User: The target is the VRR-NUC domain-containing protein from a marine sediment metagenome, and the binder is a nanobody. Numbering simply runs along each chain.
Target: MAAKRKAQQQAPISEKAFQAQIVDAARALSWYVFHVYDSRRSSTGFPDLELIRGATMLRLEVKTEDGVVADEQQAYIDRLNQVKYVVADVVRPSHWDEVLDTLKRAAR
Starting binder: QVQLQESGGGLVQAGGSLRLSCAASERTFSDYSMGWFRQGPGKEREFAAAIRWDGGSTYYADSVKGRFTISRDNDKNTVYLQMNSLKPDDTAVYYCAALNSKLNLLPYFEDGYDYWGQGTQVTVSS

Predicted complex (target, then binder):
Amino acid sequence: MAAKRKAQQQAPISEKAFQAQIVDAARALSWYVFHVYDSRRSSTGFPDLELIRGATMLRLEVKTEDGVVADEQQAYIDRLNQVKYVVADVVRPSHWDEVLDTLKRAAR
Amino acid sequence: QVQLQESGGGLVQAGGSLRLSCAASERTFSDYSMGWFRQGPGKEREFAAAIRWDGGSTYYADSVKGRFTISRDNDKNTVYLQMNSLKPDDTAVYYCAALNSKLNLLPYFEDGYDYWGQGTQVTVSS
């Protein structure tokens, strides 16, 4: 149903594939990109991606469409959003147009 | 295209309270990320508060944190700004802003929003 509305997907995109899509777009739009290669070395709840351009910092937790956000992940996102000029949120494949639009807006 | 109408502005003495409302003309209001901005005399418009589509996350400027509360009622297509402990520096035109997306990764910035109300004047006297 929602998957049929997104005719480009015949199976759910993986978290890893969606993360790579974001990274590729961000780099093409001149964002500095840092991401966690090994979550075992990070504090519980640390977002997957850090994107920086100009005065904007995004901290993005990448999930599949149905992926669960752990309490620790949400708690850390909430703390990050108290930091001036930092925006943290969860992004899912259905948000792709909004993510891409954000990357374009901030790059201008 | 959503239309936004602010109300609830007025004159209030320092220490007082006001509640601003922003009514939206869109039946899918629950798909929108919402924010409040304000512009004081001789100043640029600045961020005040923002709220996620479901009310799950709220964002505040440092200057209003602890005194202002943003909330929404998706059944009434309305977002609110409860303003307590008002100070003369809170004097401004307050604008409601919207993005037709559940996800707003630029909630602090004017460029994160596509639709704007006409504004409502809040004047705080000492």
């Amino acid at each position: 149903m929602a998957a049929k509305r997104k005719a480009q997907q015949q199976a759910p995109i993986s978290e890893k594939a969606f993360q790579a899509q974001i990274v590729d777009a961000a780099r093409a739009l001149s964002w500095y990109v840092f991401h966690v290669y090994d979550s075992r070395r990070s504090s519980t709840g640390f977002p997957d991606l850090e994107l920086i351009r100009g005065a904007t910092m995004l901290r993005l937790e990448v999930k599949t469409e149905d992926g669960v956000v752990a309490d620790e992940q949400q708690a850390y996102i909430d703390r990050l959003n108290q930091v001036k000029y930092v925006v943290a949120d969860v992004v899912r494949p259905s948000h792709w147009d909004e993510v891409l639009d954000t990357l374009k807006r901030a790059a201008r | 295209q959503v239309q936004l109408q602010e109300s609830g502005g007025g004159l209030v003495q320092a220490g007082g309270s006001l509640r601003l409302s922003c009514a939206a003309s869109e039946r899918t209001f629950s798909d929108y990320s919402m924010g409040w901005f304000r512009q004081g005399p001789g100043k640029e418009r600045e961020f005040a508060a923002a709220i996620r589509w479901d009310g799950g996350s709220t964002y505040y400027a440092d200057s209003v944190k602890g005194r202002f509360t943003i909330s929404r009622d998706n059944d009434k297509n309305t977002v609110y700004l409860q303003m307590n402990s008002l100070k003369p520096d809170d004097t401004a035109v307050y604008y409601c802003a919207a993005l037709n997306s559940k996800l707003n990764l630029l909630p602090y910035f004017e460029d994160g929003y596509d639709y704007w109300g006409q504004g409502t004047q809040v004047t705080v006297s000492s």
No experiment stands behind any of this: structures and binding effects alike are computed predictions. I call the best design so far the parent. Does the variant with S101R and Y113R bind the target less well than the parent, by prediction?

Reply: Yes, far less well, by prediction. Both residues sit in the binder's CDR3. In the parent, Ser101 hydrogen-bonds to the target's Glu98 and Tyr113 lies near the target's Arg105. With both replacements, the model no longer settles on a way to dock, so there are no new contacts to read. One possible reason is that Arg113 brings a positive charge towards Arg105, which is also positive. The parent stays as it was.

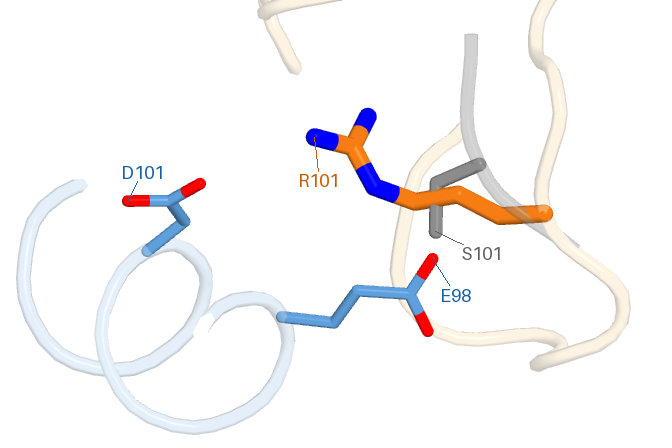
S101R, with the old side chain in gray, the new one in orange and the target's Glu98 and Asp101 in blue. The close-ups each come from a single predicted structure, whose polar contacts are dashed; the text goes by what most predictions agree on, which may be fewer bonds.

User: Should I prioritize the variant with R52Q and Y108T when choosing which binders to make?

Reply: No, deprioritize it; predicted binding falls sharply. Arg52, in CDR2, only grazes the target's Asp89, while Tyr108, in CDR3, rests on the target's Val87. The variant has no reliable predicted pose. Thr108 lacks the aromatic ring that covered Val87, and Gln52 lacks a charge to offer Asp89; either loss may matter, and the pair can't say which. The parent is kept.

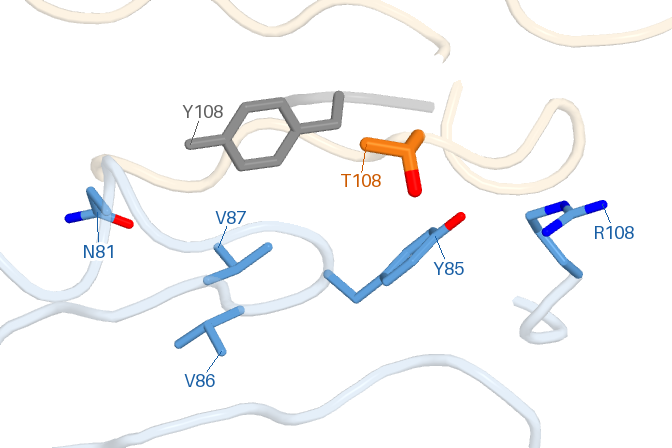
Y108T, near the target's Asn81, Tyr85, Val86, Val87 and Arg108.

User: My supervisor wants this one checked: is the version with D111E and D114Q predicted to be a better binder than the parent?

Reply: No, it's predicted to be a much poorer binder. Both CDR3 residues meet the target's Arg105 in the parent: Asp111 through a backbone hydrogen bond, Asp114 through a salt bridge. The variant's placement on the target is too uncertain to show what replaces them. Gln114 is neutral and can't form that salt bridge, which probably contributes, though D111E came along with it. The parent is unchanged.

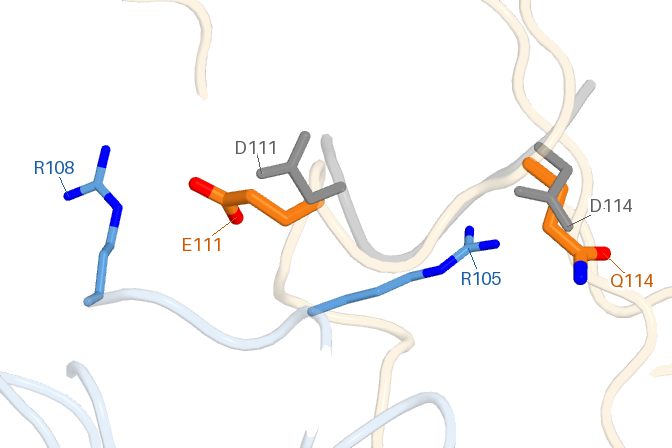
D111E and D114Q, beside the target's Arg105 and Arg108.

User: If L105V and Y108D were the only differences from the parent, would predicted binding remain the same?

Reply: No, it would decrease greatly. In the parent, Leu105 fills a patch made by the target's Leu58, Leu60 and Thr102, and Tyr108 covers Val87. The model finds no dependable pose for the variant. Asp108 puts a charge where an aromatic ring met a greasy side chain, a likely penalty; the smaller Val105 may add to it. The parent carries on.

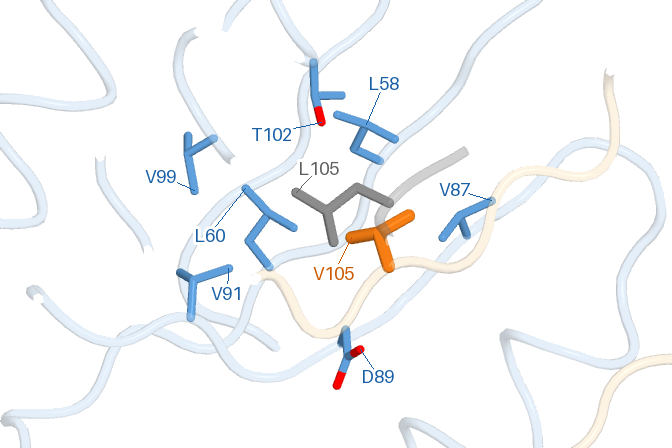
L105V laid onto the parent's pose, with the target's Leu58, Leu60, Val87, Asp89, Val91, Val99 and Thr102.

User: Does the variant with L106Y and D111Y bind less well than the parent, by prediction?

Reply: Yes, less well, by a plain margin. Leu106, in CDR3, touches the target's Thr102 and Arg105 in the parent, and Asp111 gives its backbone hydrogen bond to Arg105. The prediction doesn't place the variant with any confidence. Two bulky tyrosines may crowd this stretch of the loop, but the contacts can't confirm that. The parent remains.

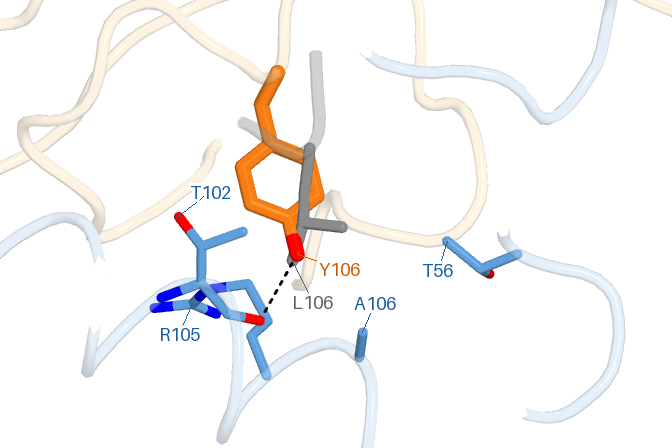
L106Y, near the target's Thr56, Thr102, Arg105 and Ala106.

User: Should I prioritize the variant with L103I and D111Q?

Reply: Yes, prioritize it; predicted binding rises by a large margin. Leu103, in CDR3, sat against the target's Asp89, Val91 and His95; Ile103 now sits against His95, Glu98 and Val99. Gln111 keeps the backbone hydrogen bond to Arg105. Elsewhere, the binder's Lys65 bonds to the backbone of Gln82, Leu105 gains a backbone hydrogen bond to Thr102, and Phe109 reaches Tyr85. Ile103 is still greasy but differently shaped, which may let the loop settle differently. The two replacements weren't separated. This variant becomes the parent.

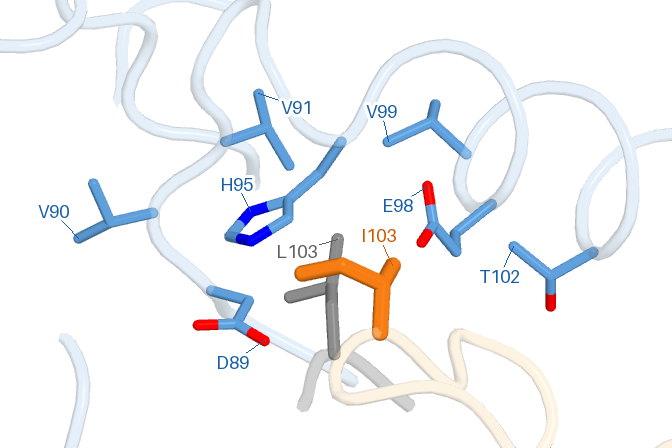
L103I, with the target's Asp89, Val90, Val91, His95, Glu98, Val99 and Thr102.

User: My supervisor asks about N104T with Y113F: is that version predicted to be a better binder than the new parent?

Reply: No, it's predicted to be a much poorer one. Both CDR3 residues make only slight contacts in the parent, Asn104 with the target's Val87 and Thr102, Tyr113 with Arg105. The variant has no trustworthy pose. Phe113 loses a polar hydroxyl, but contacts this small don't explain so large a drop. The parent holds.

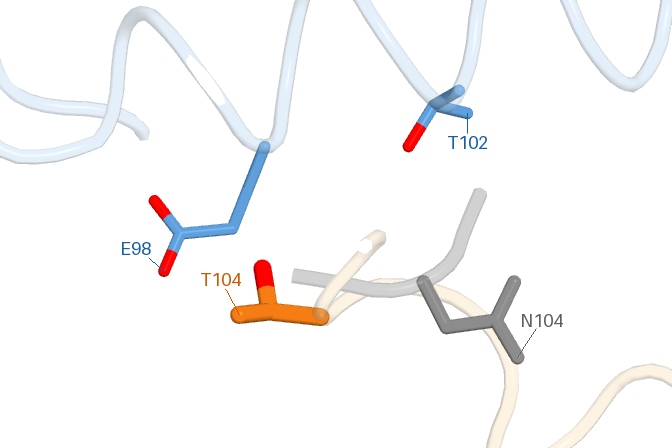
N104T, near the target's Glu98 and Thr102.

User: If S101H and Y108I were the only differences from the parent, would predicted binding remain the same?

Reply: No, it would decrease greatly. Ser101 rests on the target's Glu98. Tyr108 now does more than it did at the start: its side chain hydrogen-bonds to the backbone of Val83 and Tyr85 and lies against Lys84, Tyr85 and Val87. The variant isn't confidently docked. Ile108 is greasy but can't make hydrogen bonds with its side chain, a likely part of the loss. S101H can't be judged from this pair. The parent stays.

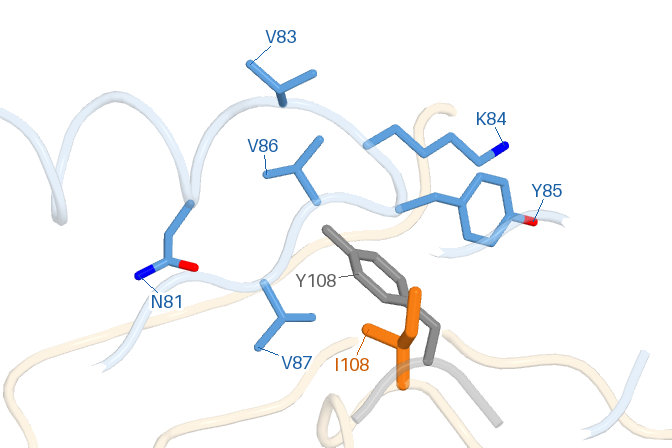
Y108I laid onto the parent's pose, with the target's Asn81, Val83, Lys84, Tyr85, Val86 and Val87.

User: Does the variant with N104T and Y108I bind less well than the parent, by prediction?

Reply: Yes, far less well. Asn104 has only its light touch on Val87 and Thr102 to lose, while Tyr108 has the hydrogen bonds and packing just described. Again no pose can be relied on. The missing tyrosine hydroxyl is the more obvious suspect, though N104T may share the blame. The parent is retained.

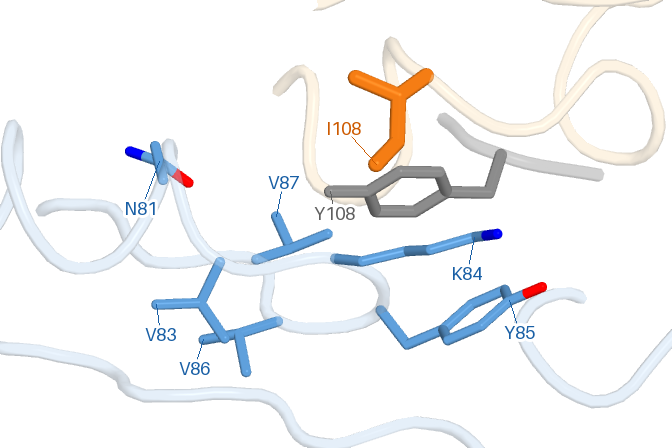
Y108I, with the target's Asn81, Val83, Lys84, Tyr85, Val86 and Val87.

User: Should I prioritize the variant with N104H and G112Q?

Reply: No, deprioritize it; predicted binding falls sharply. In CDR3, Asn104 brushes Val87 and Thr102, and Gly112 brushes Arg105. The model can't place the variant firmly. Both new side chains are larger than the old, so crowding is possible, but the parent's contacts alone don't account for the result. The parent is the same.

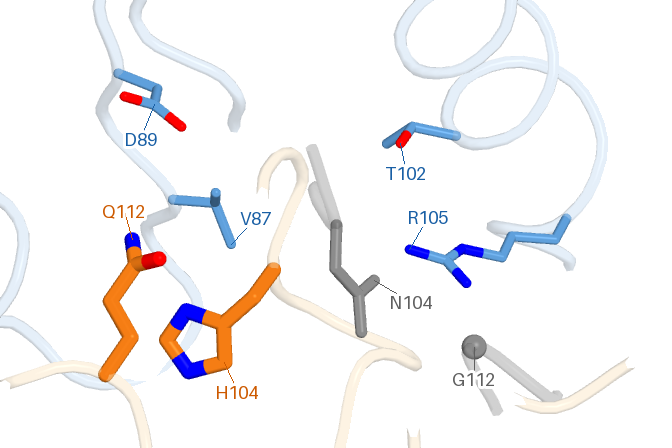
N104H and G112Q, near the target's Val87, Asp89, Thr102 and Arg105.

User: For my supervisor again: is the version with G56R and T58L predicted to be a better binder than the parent?

Reply: Yes, it's predicted to be the better binder, by a plain margin. Both residues are in CDR2. Gly56 scarcely met the target's Asp78; Arg56 forms a salt bridge with it and lies along Gln74. Residue 58 has slight contacts either way, with Asn81 and Gln82 before and Asn81 after. The binder's Tyr59 also gains a hydrogen bond to Asn81. The new pairing of opposite charges is the likeliest help, though T58L came with it. This is the new parent.

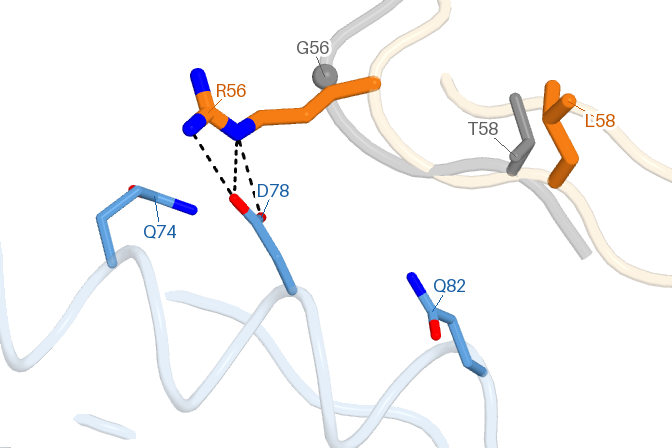
G56R and T58L, facing the target's Gln74, Asp78 and Gln82.

User: If N104I and L106G were the only differences from the parent, would predicted binding remain the same?

Reply: No, it would decrease greatly. Asn104 still makes only faint contact with Val87 and Thr102, whereas Leu106 lies against the target's Arg105 and Ala106. The variant yields no settled pose. Gly106 has no side chain to cover those residues, which probably hurts; N104I can't be cleared or blamed. The parent continues.

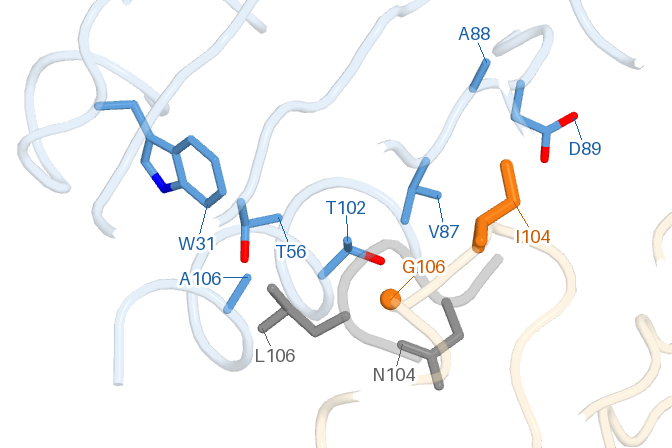
L106G and N104I, with the target's Trp31, Thr56, Val87, Ala88, Asp89, Thr102 and Ala106.

User: Does the variant with R56G and I103L bind less well than the parent, by prediction?

Reply: Yes, far less well. This one does have a readable pose. Gly56 loses the salt bridge with Asp78 and the contact with Gln74. Leu103 touches Asp89, His95 and Glu98, where Ile103 touched His95, Glu98 and Val99. Hydrogen bonds from the binder's Ser57 and Tyr59 to Asn81, and from Leu105's backbone to Thr102, also vanish. Losing the charge pair is a probable cause, but the two replacements remain entangled. The parent keeps Arg56 and Ile103.

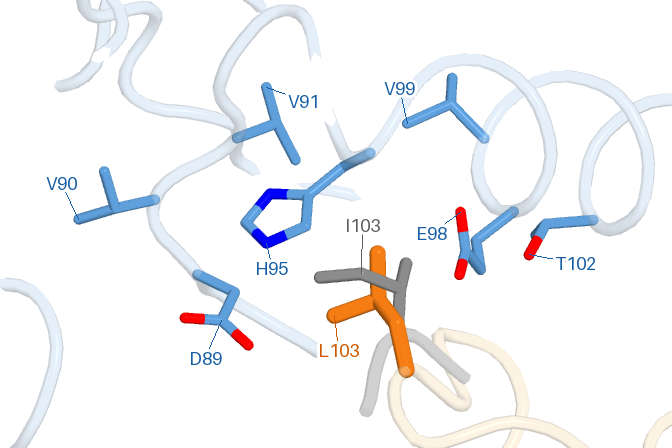
I103L, with the target's Asp89, Val90, Val91, His95, Glu98, Val99 and Thr102.

User: Should I prioritize the variant with L58T and S101H?

Reply: Yes, prioritize it; predicted binding rises plainly. Thr58, the starting residue restored, touches Asn81 as slightly as Leu58 did. His101 still rests on Glu98 and adds a hydrogen bond to the target's Asp101, while the backbones of Lys102 and Ile103 now bond to Glu98. Tyr59's hydrogen bond to Asn81 is lost, as is Ile103's packing on Glu98 and Val99. A polar ring suits this acidic spot, a plausible reason for the gain, though L58T isn't ruled out. This variant becomes the parent.

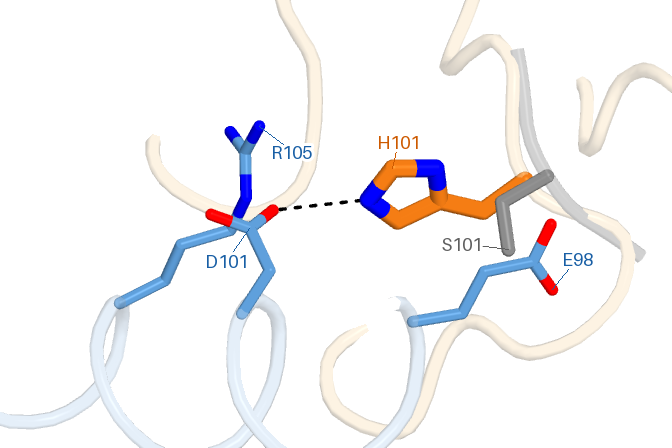
S101H, near the target's Glu98, Asp101 and Arg105.

User: My supervisor wants N104T with Y113F checked on this parent: is it predicted to be a better binder now?

Reply: No, it's again predicted to be a much poorer binder. The parent's contacts here are as slight as before, Asn104 with Val87 and Thr102, Tyr113 with Arg105, and the variant again lacks a firm pose. The contacts don't explain the drop, but it recurs on a changed background. The parent stands.

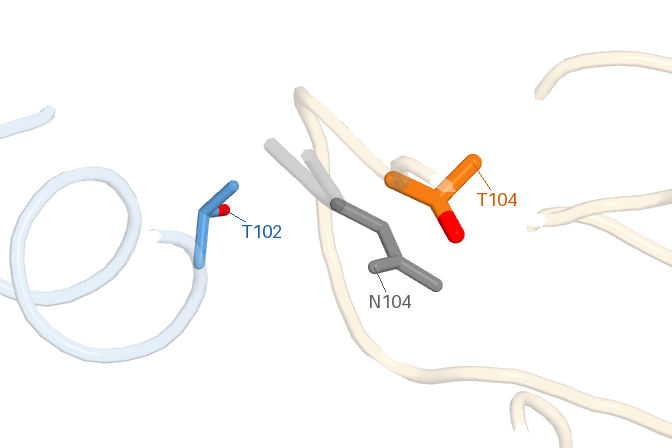
N104T, near the target's Thr102.

User: If H101R and L106Q were the only differences from the parent, would predicted binding remain the same?

Reply: No, it would decrease greatly, even though the pose is readable and Arg101 gains salt bridges with Glu98 and Asp101. Gln106 leaves Arg105 and Ala106 for Thr102. The backbone hydrogen bonds from Lys102 and Ile103 to Glu98 disappear, and Leu105 loses Leu58. Swapping greasy Leu106 for a polar side chain may cost more than the added charge returns. The parent is unchanged.

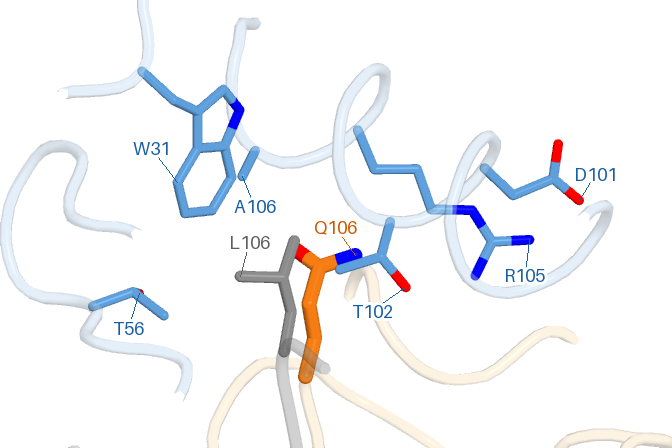
L106Q, with the target's Trp31, Thr56, Asp101, Thr102, Arg105 and Ala106.

User: Does the variant with S33A and N104T bind less well than the parent, by prediction?

Reply: Yes, far less well. Ser33, in CDR1, has no steady contact with the target, and neither does Ala33. Thr104 grazes Val87 and Asp89 instead of Val87 and Thr102. Leu105 loses its backbone hydrogen bond to Thr102 and its packing on the target's Leu103, though His101 and Ile103 gain some packing. Those changes seem too small to explain the size of the fall. The parent is kept.

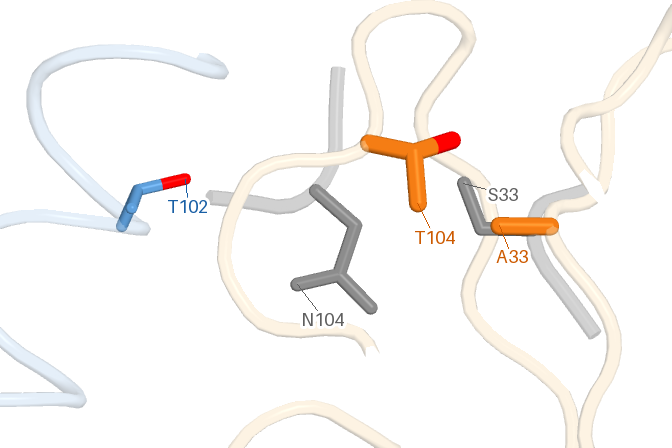
N104T and S33A, with the target's Thr102.

User: Which design is best overall, then, and what does this target want from a binder?

Reply: The best is the parent from the L58T and S101H step, predicted to bind far better than the start. It differs from the start by G56R, S101H, L103I and D111Q.
Final binder: QVQLQESGGGLVQAGGSLRLSCAASERTFSDYSMGWFRQGPGKEREFAAAIRWDGRSTYYADSVKGRFTISRDNDKNTVYLQMNSLKPDDTAVYYCAALNHKINLLPYFEQGYDYWGQGTQVTVSS

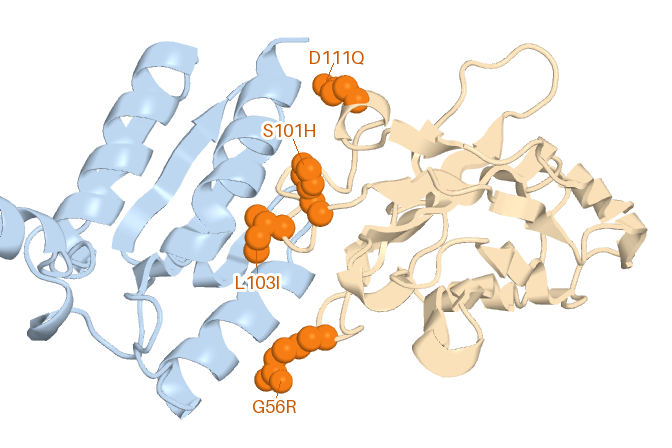
The whole final complex, with the target in pale blue, the binder in pale orange and the side chains that differ from the start as orange spheres.

The predictions favor a CDR3 that combines greasy and polar contacts, supported by charge pairs from CDR2. Leu105 and Leu106 should stay greasy: Val at 105, and Tyr, Gly or Gln at 106, all came with losses. Ile is favored at 103. Tyr108 looks important for both its ring and its hydroxyl, since Thr, Asp and Ile all accompanied large drops.

Against the target's acidic residues, Arg56 pairs with Asp78, Arg52 with Asp89, and His101 suits Glu98 and Asp101; Arg at 101 fared badly both times. Against the basic Arg105, keep Asp114 acidic and Gln at 111, where Glu and Tyr came with losses.

Avoid changing Asn104, Gly112 or Tyr113, even though their contacts are slight. Residue 58 remains open, as both Leu and Thr arrived in improved designs. Every variant carried two replacements, so these lessons are leanings about positions, not proof of what any single change does.